The target was a Xanthomonas protein of the 4'-phosphopantetheinyl transferase family, possibly a single domain: LWPEGFLGSLSHTDGVAVAIAMPTSAGANGIGLDIERVVAADQLEAIRSVALDASDCDALAALARVRGWPYALTLGFSAKESFYKATAATVGRFFDFAALRIEGCEPASGSVETRIATPLAPALPAGQAHRLRWVDVQPGLLLTSCVW

The starting design was a 93-residue minibinder: MSIEELQIKKAPEIAVKLVKLEEKRAEDYDIKNITVIVPNQETEDGKIKPKIYVYAQKGDKEVKVSKEVDSLEDINEDLAKELFKMLLEEFKK

Folding the sequences together gives this model.
């Protein structure tokens, strides 16, 4: 739990915990963080079928050519996880991975470009763009974060 | 307390300590997206201590700093101050 006056998000995977924090006075509505180990090749169909449709995959194809599909699909999944975590309190209900579309990513700036596909809340209407942060932590390990 | 439990405890604590240091330094809260990565304490034959990483952003610039510790128990207020000073120096480059 976060002390009075702070927003934050915690994520962990085998062997690593990560946290992001900010003061509530900074004015953000929410914050989400996700750390993921790049999936194995035999997990690709599962992660794709759960989280990433054809449009998302098309948007990640350029990255996949450079880093491989395991990396690209892990990034897309992680971006949607961090978005969900950042917005869940405001939305107040479960919503599907399909509610957020991946439109591309920028390795040089460390970002994932996304857009809301389904209205989630008055502050989170369909069509609203969200630029998520992407960090290549070390080989086989990436994180994303969402501040809105 | 297990190693995993300690990582999960320490990561948010040190992130908040770093944010508090920035709040004191900059009225407008200038260094943003302060993100802490706390690995398992690694052991190998006479080798590497755990290494704590901090990523942060100022404007369009993102920097990373890191510090080796002897154990996860050494993640404390003094380490936060050291990492924060390192962040400030890195942004000056």
């Amino acid at each position: 739990l976060w002390p009075e006056g702070f927003l934050g998000s915690l994520s962990h995977t085998d062997g690593v915990a990560v946290a992001i924090a900010m003061p509530t006075s900074a004015g953000a509505n929410g914050i989400g963080l996700d750390i993921e180990r790049v999936v194995a090749a035999d997990q690709l169909e599962a992660i794709r079928s759960v989280a990433l449709d054809a449009s998302d995959c098309d948007a990640l194809a350029a990255l996949a050519r450079v880093r491989g599909w395991p990396y690209a699909l892990t990034l897309g999944f992680s971006a949607k996880e961090s978005f969900y975590k950042a917005t869940a309190a405001t939305v107040g209900r479960f919503f599907d991975f399909a509610a957020l579309r991946i439109e591309g990513c920028e390795p040089a700036s460390g970002s994932v470009e996304t857009r809301i596909a389904t209205p989630l809340a008055p502050a989170l209407p369909a069509g609203q763009a969200h630029r998520l942060r992407w960090v290549d932590v070390q080989p086989g390990l990436l994180l994303t974060s969402c501040v809105w | 307390m297990s190693i995993e439990e300690l990582q999960i405890k320490k990561a948010p604590e040190i992130a908040v300590k770093l944010v508090k240091l920035e709040e004191k330094r900059a009225e407008d809260y200038d260094i943003k997206n302060i993100t802490v990565i706390v690995p398992n304490q690694e052991t190998e034959d006479g080798k590497i201590k755990p290494k704590i990483y901090v990523y942060a952003q100022k404007g369009d610039k993102e920097v990373k700093v890191s510090k080796e510790v002897d154990s996860l128990e050494d993640i404390n207020e003094d380490l936060a101050k050291e990492l924060f000073k390192m962040l400030l120096e890195e942004f000056k480059k």

The site centred on target residues G15 to A21, whose backbone paired with the binder's first strand and the preceding loop. The binder's first helix lay alongside, covering target H12 and a nonpolar patch including W2, F6 and L10, while binder E62 formed a salt bridge with target R133. All structures and binding effects were computed predictions, not measurements.

The starting design, serving as the current lead, was changed by I to V at position 8, I to L at 34 and P to S at 39, with no net effect on predicted binding. Binder V8 added target L10 to its H12 contact, while L34 lost the backbone hydrogen bond to target A21. These changes may have offset each other.

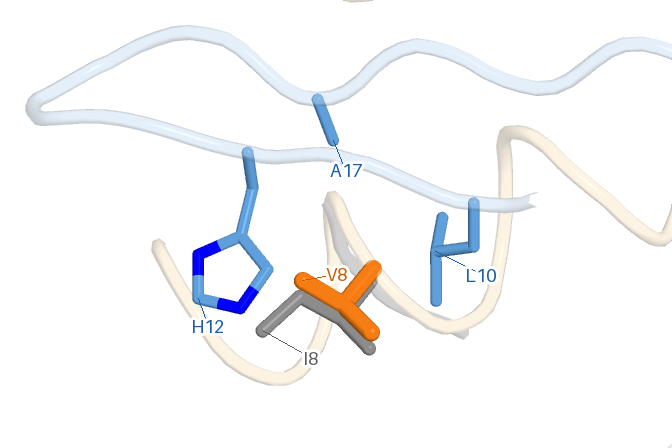
I to V at position 8, with the old side chain gray, the new one orange, and target L10, H12 and A17 blue. Dashes in these pictures mark polar contacts in a single prediction; the text follows the consensus of the predictions, so the two can differ.

A variant with Q to E at position 7, I to M at 34 and E to Q at 62 underperformed the current lead in prediction. The binder shifted, with E7 hydrogen bonding to target S11 and H12 instead of G15. Binder M34 traded backbone pairing for packing on target I20 and L143, and the salt bridge disappeared. The new contacts apparently did not compensate.

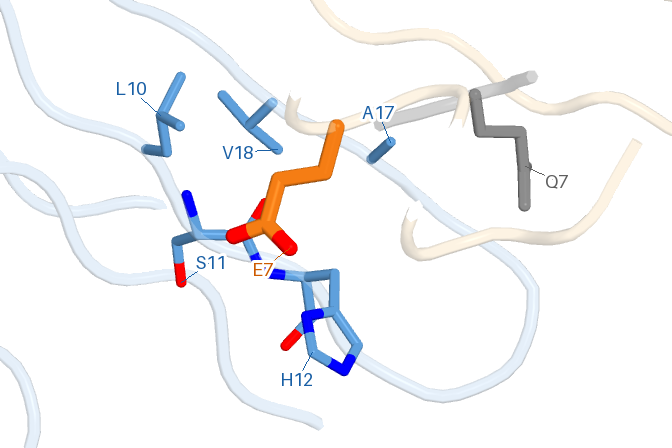
Q to E at position 7 near target L10, S11 and H12, with the old binder overlaid on the new pose.

With A to L at position 15, Y to L at 29 and N to E at 33, the binder was predicted to bind far less tightly. The original residues had contacted target A19, the M22 region and R133, respectively. No reliable pose emerged, leaving the cause unresolved.

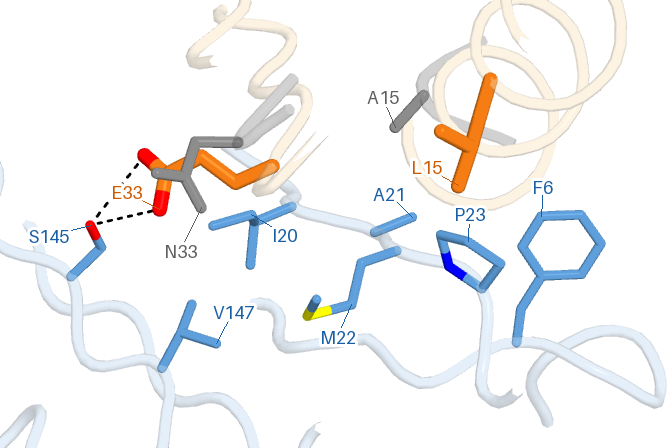
N to E at position 33 and A to L at 15, near target F6 and I20 to P23.

For A to R at position 15, E to D at 23 and A to L at 56, the computed binding outlook was strongly negative. Binder A15 and E23 had rested on target A19 and P23. The variant could not be placed confidently, so no single substitution could be blamed.

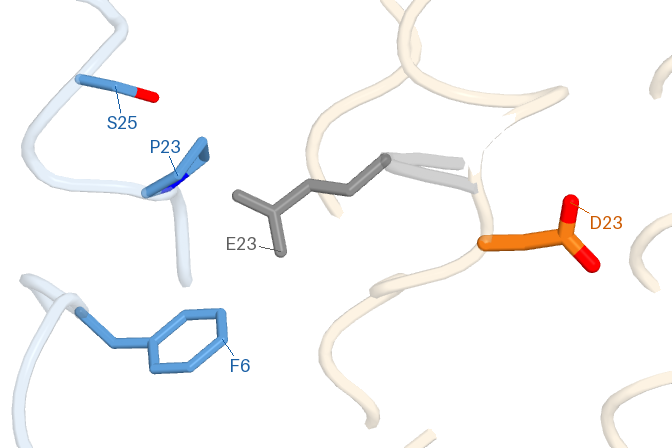
E to D at position 23 near target F6, P23 and S25, with the variant overlaid on the earlier pose.

The variant with I to M at position 8 and E to A at 62 showed a predicted affinity loss. Binder M8 added contact with target L10, but target R133 lost its salt bridge and its hydrogen bonds to binder N33 and T35. Losing that polar network plausibly outweighed the extra packing.

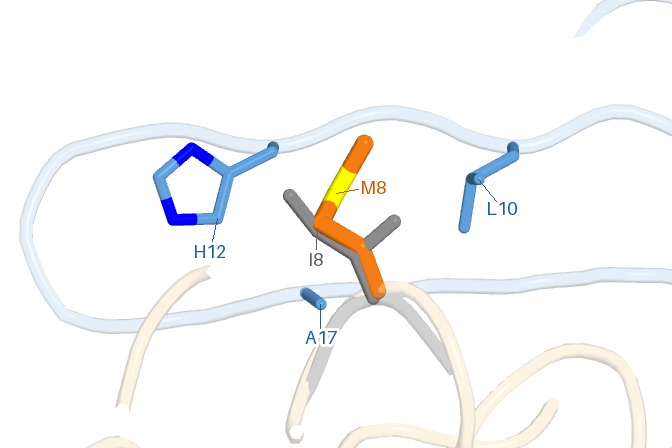
I to M at position 8 beside target L10, H12 and A17.

When the binder took on E to S at position 4 and A to Q at 15, its expected engagement was severely impaired. Binder E4 had only grazed target H12, whereas A15 sat against target A19. Glutamine may have disturbed that fit, but there was no dependable pose to check.

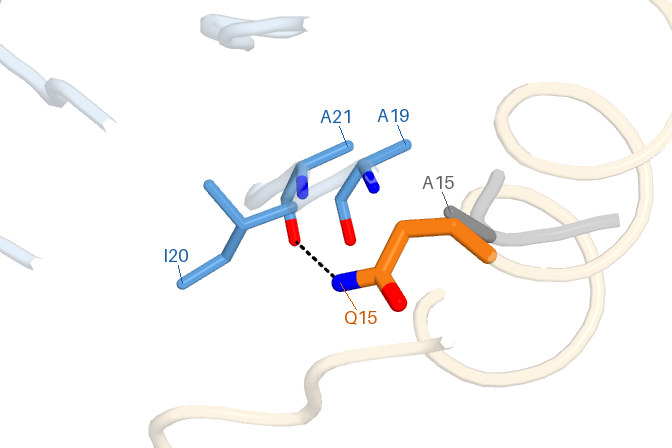
A to Q at position 15 beside target A19, I20 and A21.

Changing I to T at position 8, Y to W at 29 and I to F at 34 impaired predicted binding. The smaller, polar T8 of the binder left target H12, and W29 lost tyrosine's packing on target M22, P23 and A26. Binder F34 kept its backbone hydrogen bond, making the other substitutions likelier causes.

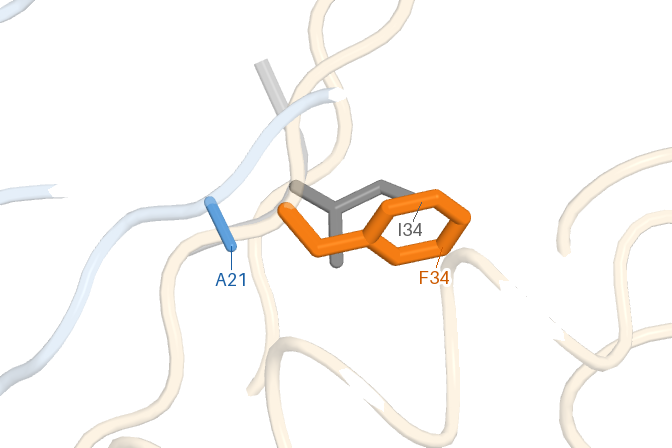
I to F at position 34 beside target A21.

A variant combining Y to W at position 29, P to N at 39 and A to I at 56 was predicted to underperform the current lead. Binder N39 gained a hydrogen bond to target Q138, but W29 again found no stable contact and the hydrogen bonds to target R133 were lost, which may have mattered more.

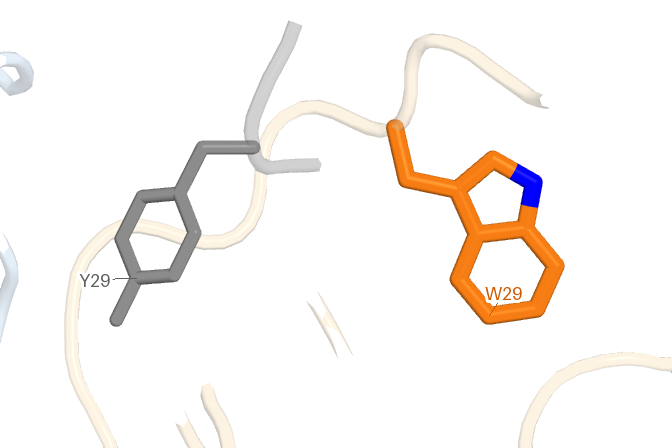
Y to W at position 29, with the old binder overlaid on the new pose and no target residue close enough to draw.

With I to A at position 37 and P to V at 39, both in the first strand, the binder was predicted to bind more tightly. Binder A37 kept target V18 but released V137, V39 packed against target V16, which proline had only brushed, and binder Q41 hydrogen bonded to target Q138. Valine suits strands better than proline and may have steadied the pairing, though neither substitution was tested alone. Both were carried forward in the current lead.

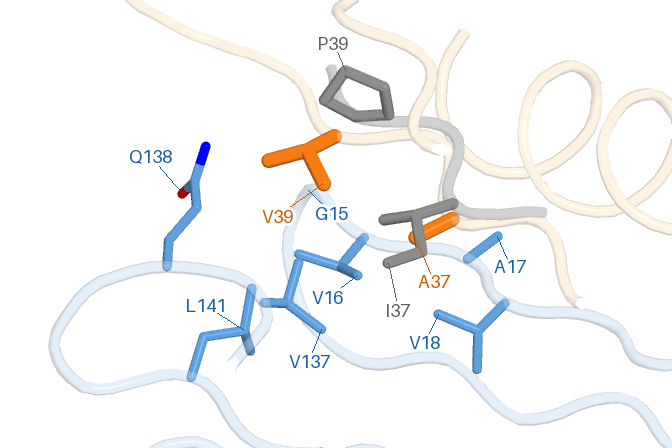
I to A at position 37 and P to V at 39, near target V16, V18, V137 and Q138.

For A to E at position 15 and N to S at 33, the modelled binding outlook was neutral. Binder E15 stretched along target A19 to A21 and hydrogen bonded to the A21 backbone, while binder positions 33 and 34 lost their hydrogen bonds to target R133 and A21. Size alone therefore seemed not to explain the earlier losses involving position 15.

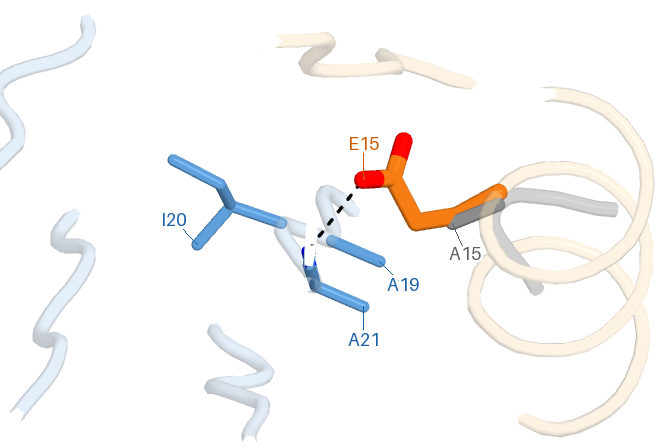
A to E at position 15 beside target A19, I20 and A21.

The variant with A to Q at position 11 and A to P at 56 lost predicted affinity. Binder Q11 hydrogen bonded to the backbone of target A17, but Q7 lost its bond to target G15 and I8 left target H12. Proline, lacking a backbone NH, may also have disturbed the binder's second strand.

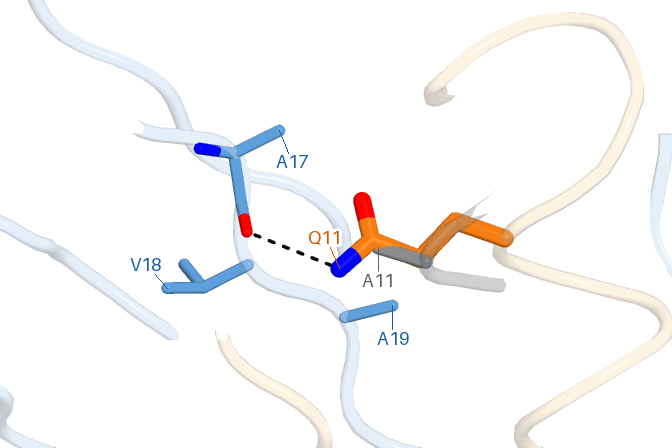
A to Q at position 11 beside target A17, V18 and A19.

Once the binder took on I to K at position 8 and E to P at 23, its expected engagement weakened. Binder K8 still lay against target H12, but the new proline lost glutamate's contact with target P23 and may have distorted the helix.

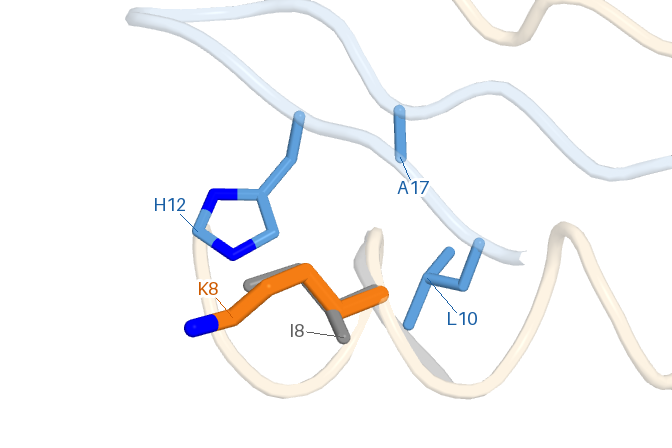
I to K at position 8 beside target L10, H12 and A17.

The binder was changed by A to M at position 11 and V to E at 16, and a large impairment in predicted binding followed. Binder M11 reached target A19, but E16 lost target W2 and the pose moved. Placing a carboxylate against the nonpolar target P3 and F6 was a plausible cause.

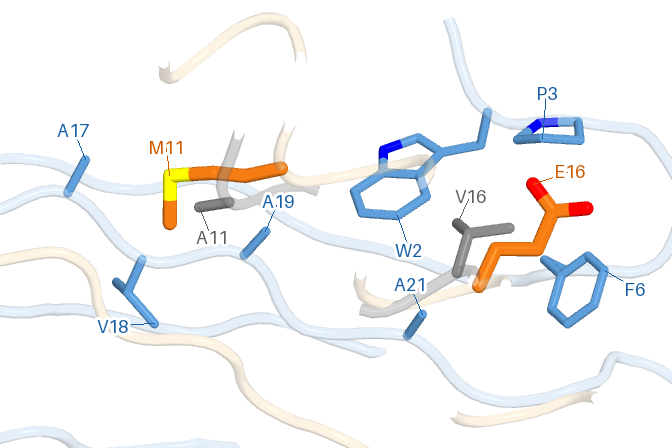
V to E at position 16 and A to M at 11, near target W2, P3, F6 and A17 to A19.

A variant with I to Y at position 8, V to L at 16 and E to W at 23 fell short of the current lead in prediction. Binder Y8 and L16 added target A17 and A21, respectively, but V19 and W23 came off target P23, and the loop's backbone bonds to target R133 and A21 vanished. The added bulk may have hindered close seating.

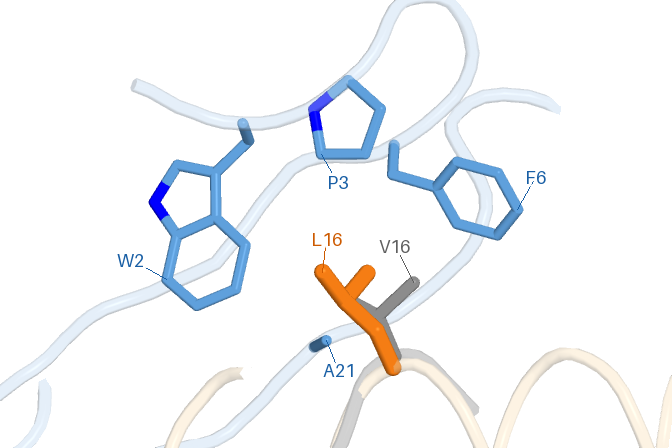
V to L at position 16 among target W2, P3, F6 and A21.

With E to M at position 4, Q to M at 7 and N to A at 40, the binder was predicted to bind more tightly. Binder E4 had sat near the like-charged target D14, whereas M4 packed on target H12 and G15 to A17, plausibly replacing repulsion with nonpolar contact. Binder M7 still touched target G15, without glutamine's hydrogen bond. The strand pairing slid by two residues, so binder V36, V38, A40 and E42 now paired with target A21, A19, A17 and G15. Credit could not be divided, and all three substitutions joined the current lead.

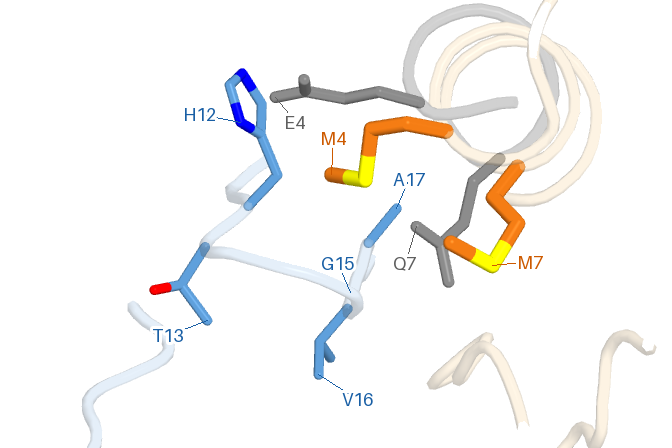
Q to M at position 7 and E to M at 4, near target H12, G15, V16 and A17.

For E to Q at position 42, K to I at 51 and E to D at 62, the computed outlook was neutral. Binder Q42 kept the backbone bond to target G15, while I51 lost the hydrogen bond to target V137 and D62 lost the salt bridge. Those side-chain interactions seemed dispensable in this pose.

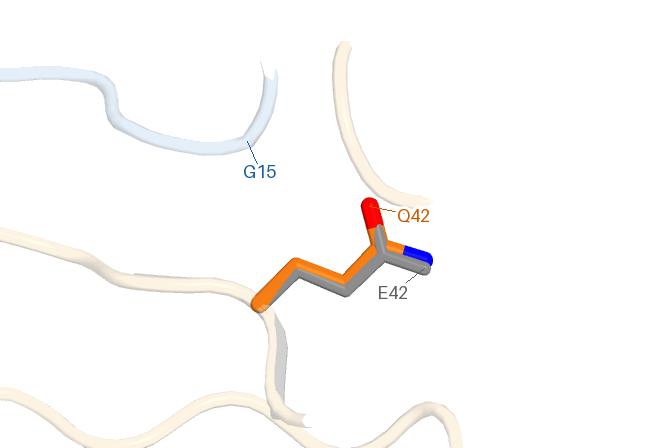
E to Q at position 42 beside target G15.

The variant with V to M at position 19 and V to H at 39 showed a large predicted affinity loss. Binder M19 lost target M22, and H39 exchanged target V18 and V137 for V16 and a hydrogen bond to Q138. Compact valines probably fitted these nonpolar surfaces better.

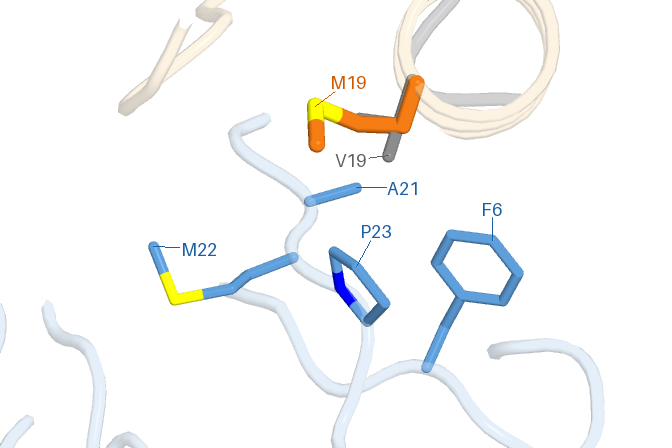
V to M at position 19 among target F6, A21, M22 and P23.

The best design overall carried the substitutions to M4, M7, A37, V39 and A40, and its interface was confidently predicted: MSIMELMIKKAPEIAVKLVKLEEKRAEDYDIKNITVAVVAQETEDGKIKPKIYVYAQKGDKEVKVSKEVDSLEDINEDLAKELFKMLLEEFKK

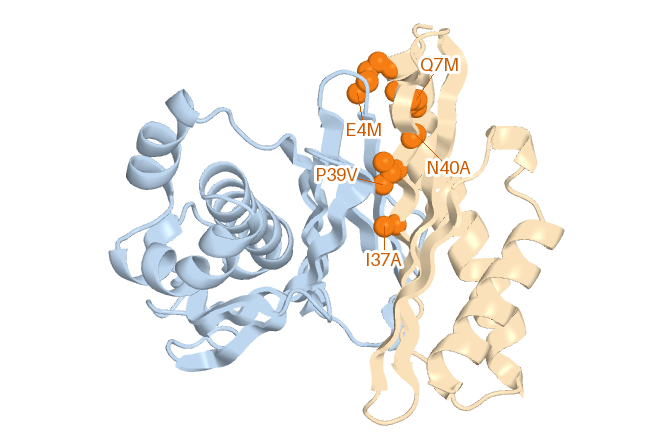
The final complex, with the target pale blue, the binder pale orange and side chains differing from the start as orange spheres.

The predictions favored a binder strand paired with target G15 to A21, carrying compact nonpolar side chains: A37 against target I20, and V39 against target V18 and V137. On the binder helix, they favored methionines at 4 and 7 near target G15, I8 on target H12, and P12, V16 and V19 across the patch around target W2 and F6. Binder Y53, Y55, E62 and K64 covered target R133 and V135, although the salt bridge appeared optional in the final pose.

The predictions disfavored variants with a charge at binder position 16, proline at 23 or 56, replacements for Y29 in the original pose, or asparagine or histidine at 39. Position 15 called for caution, with only glutamate tolerated among the replacements tried. Because substitutions always came in groups, each of these preferences remained an inference.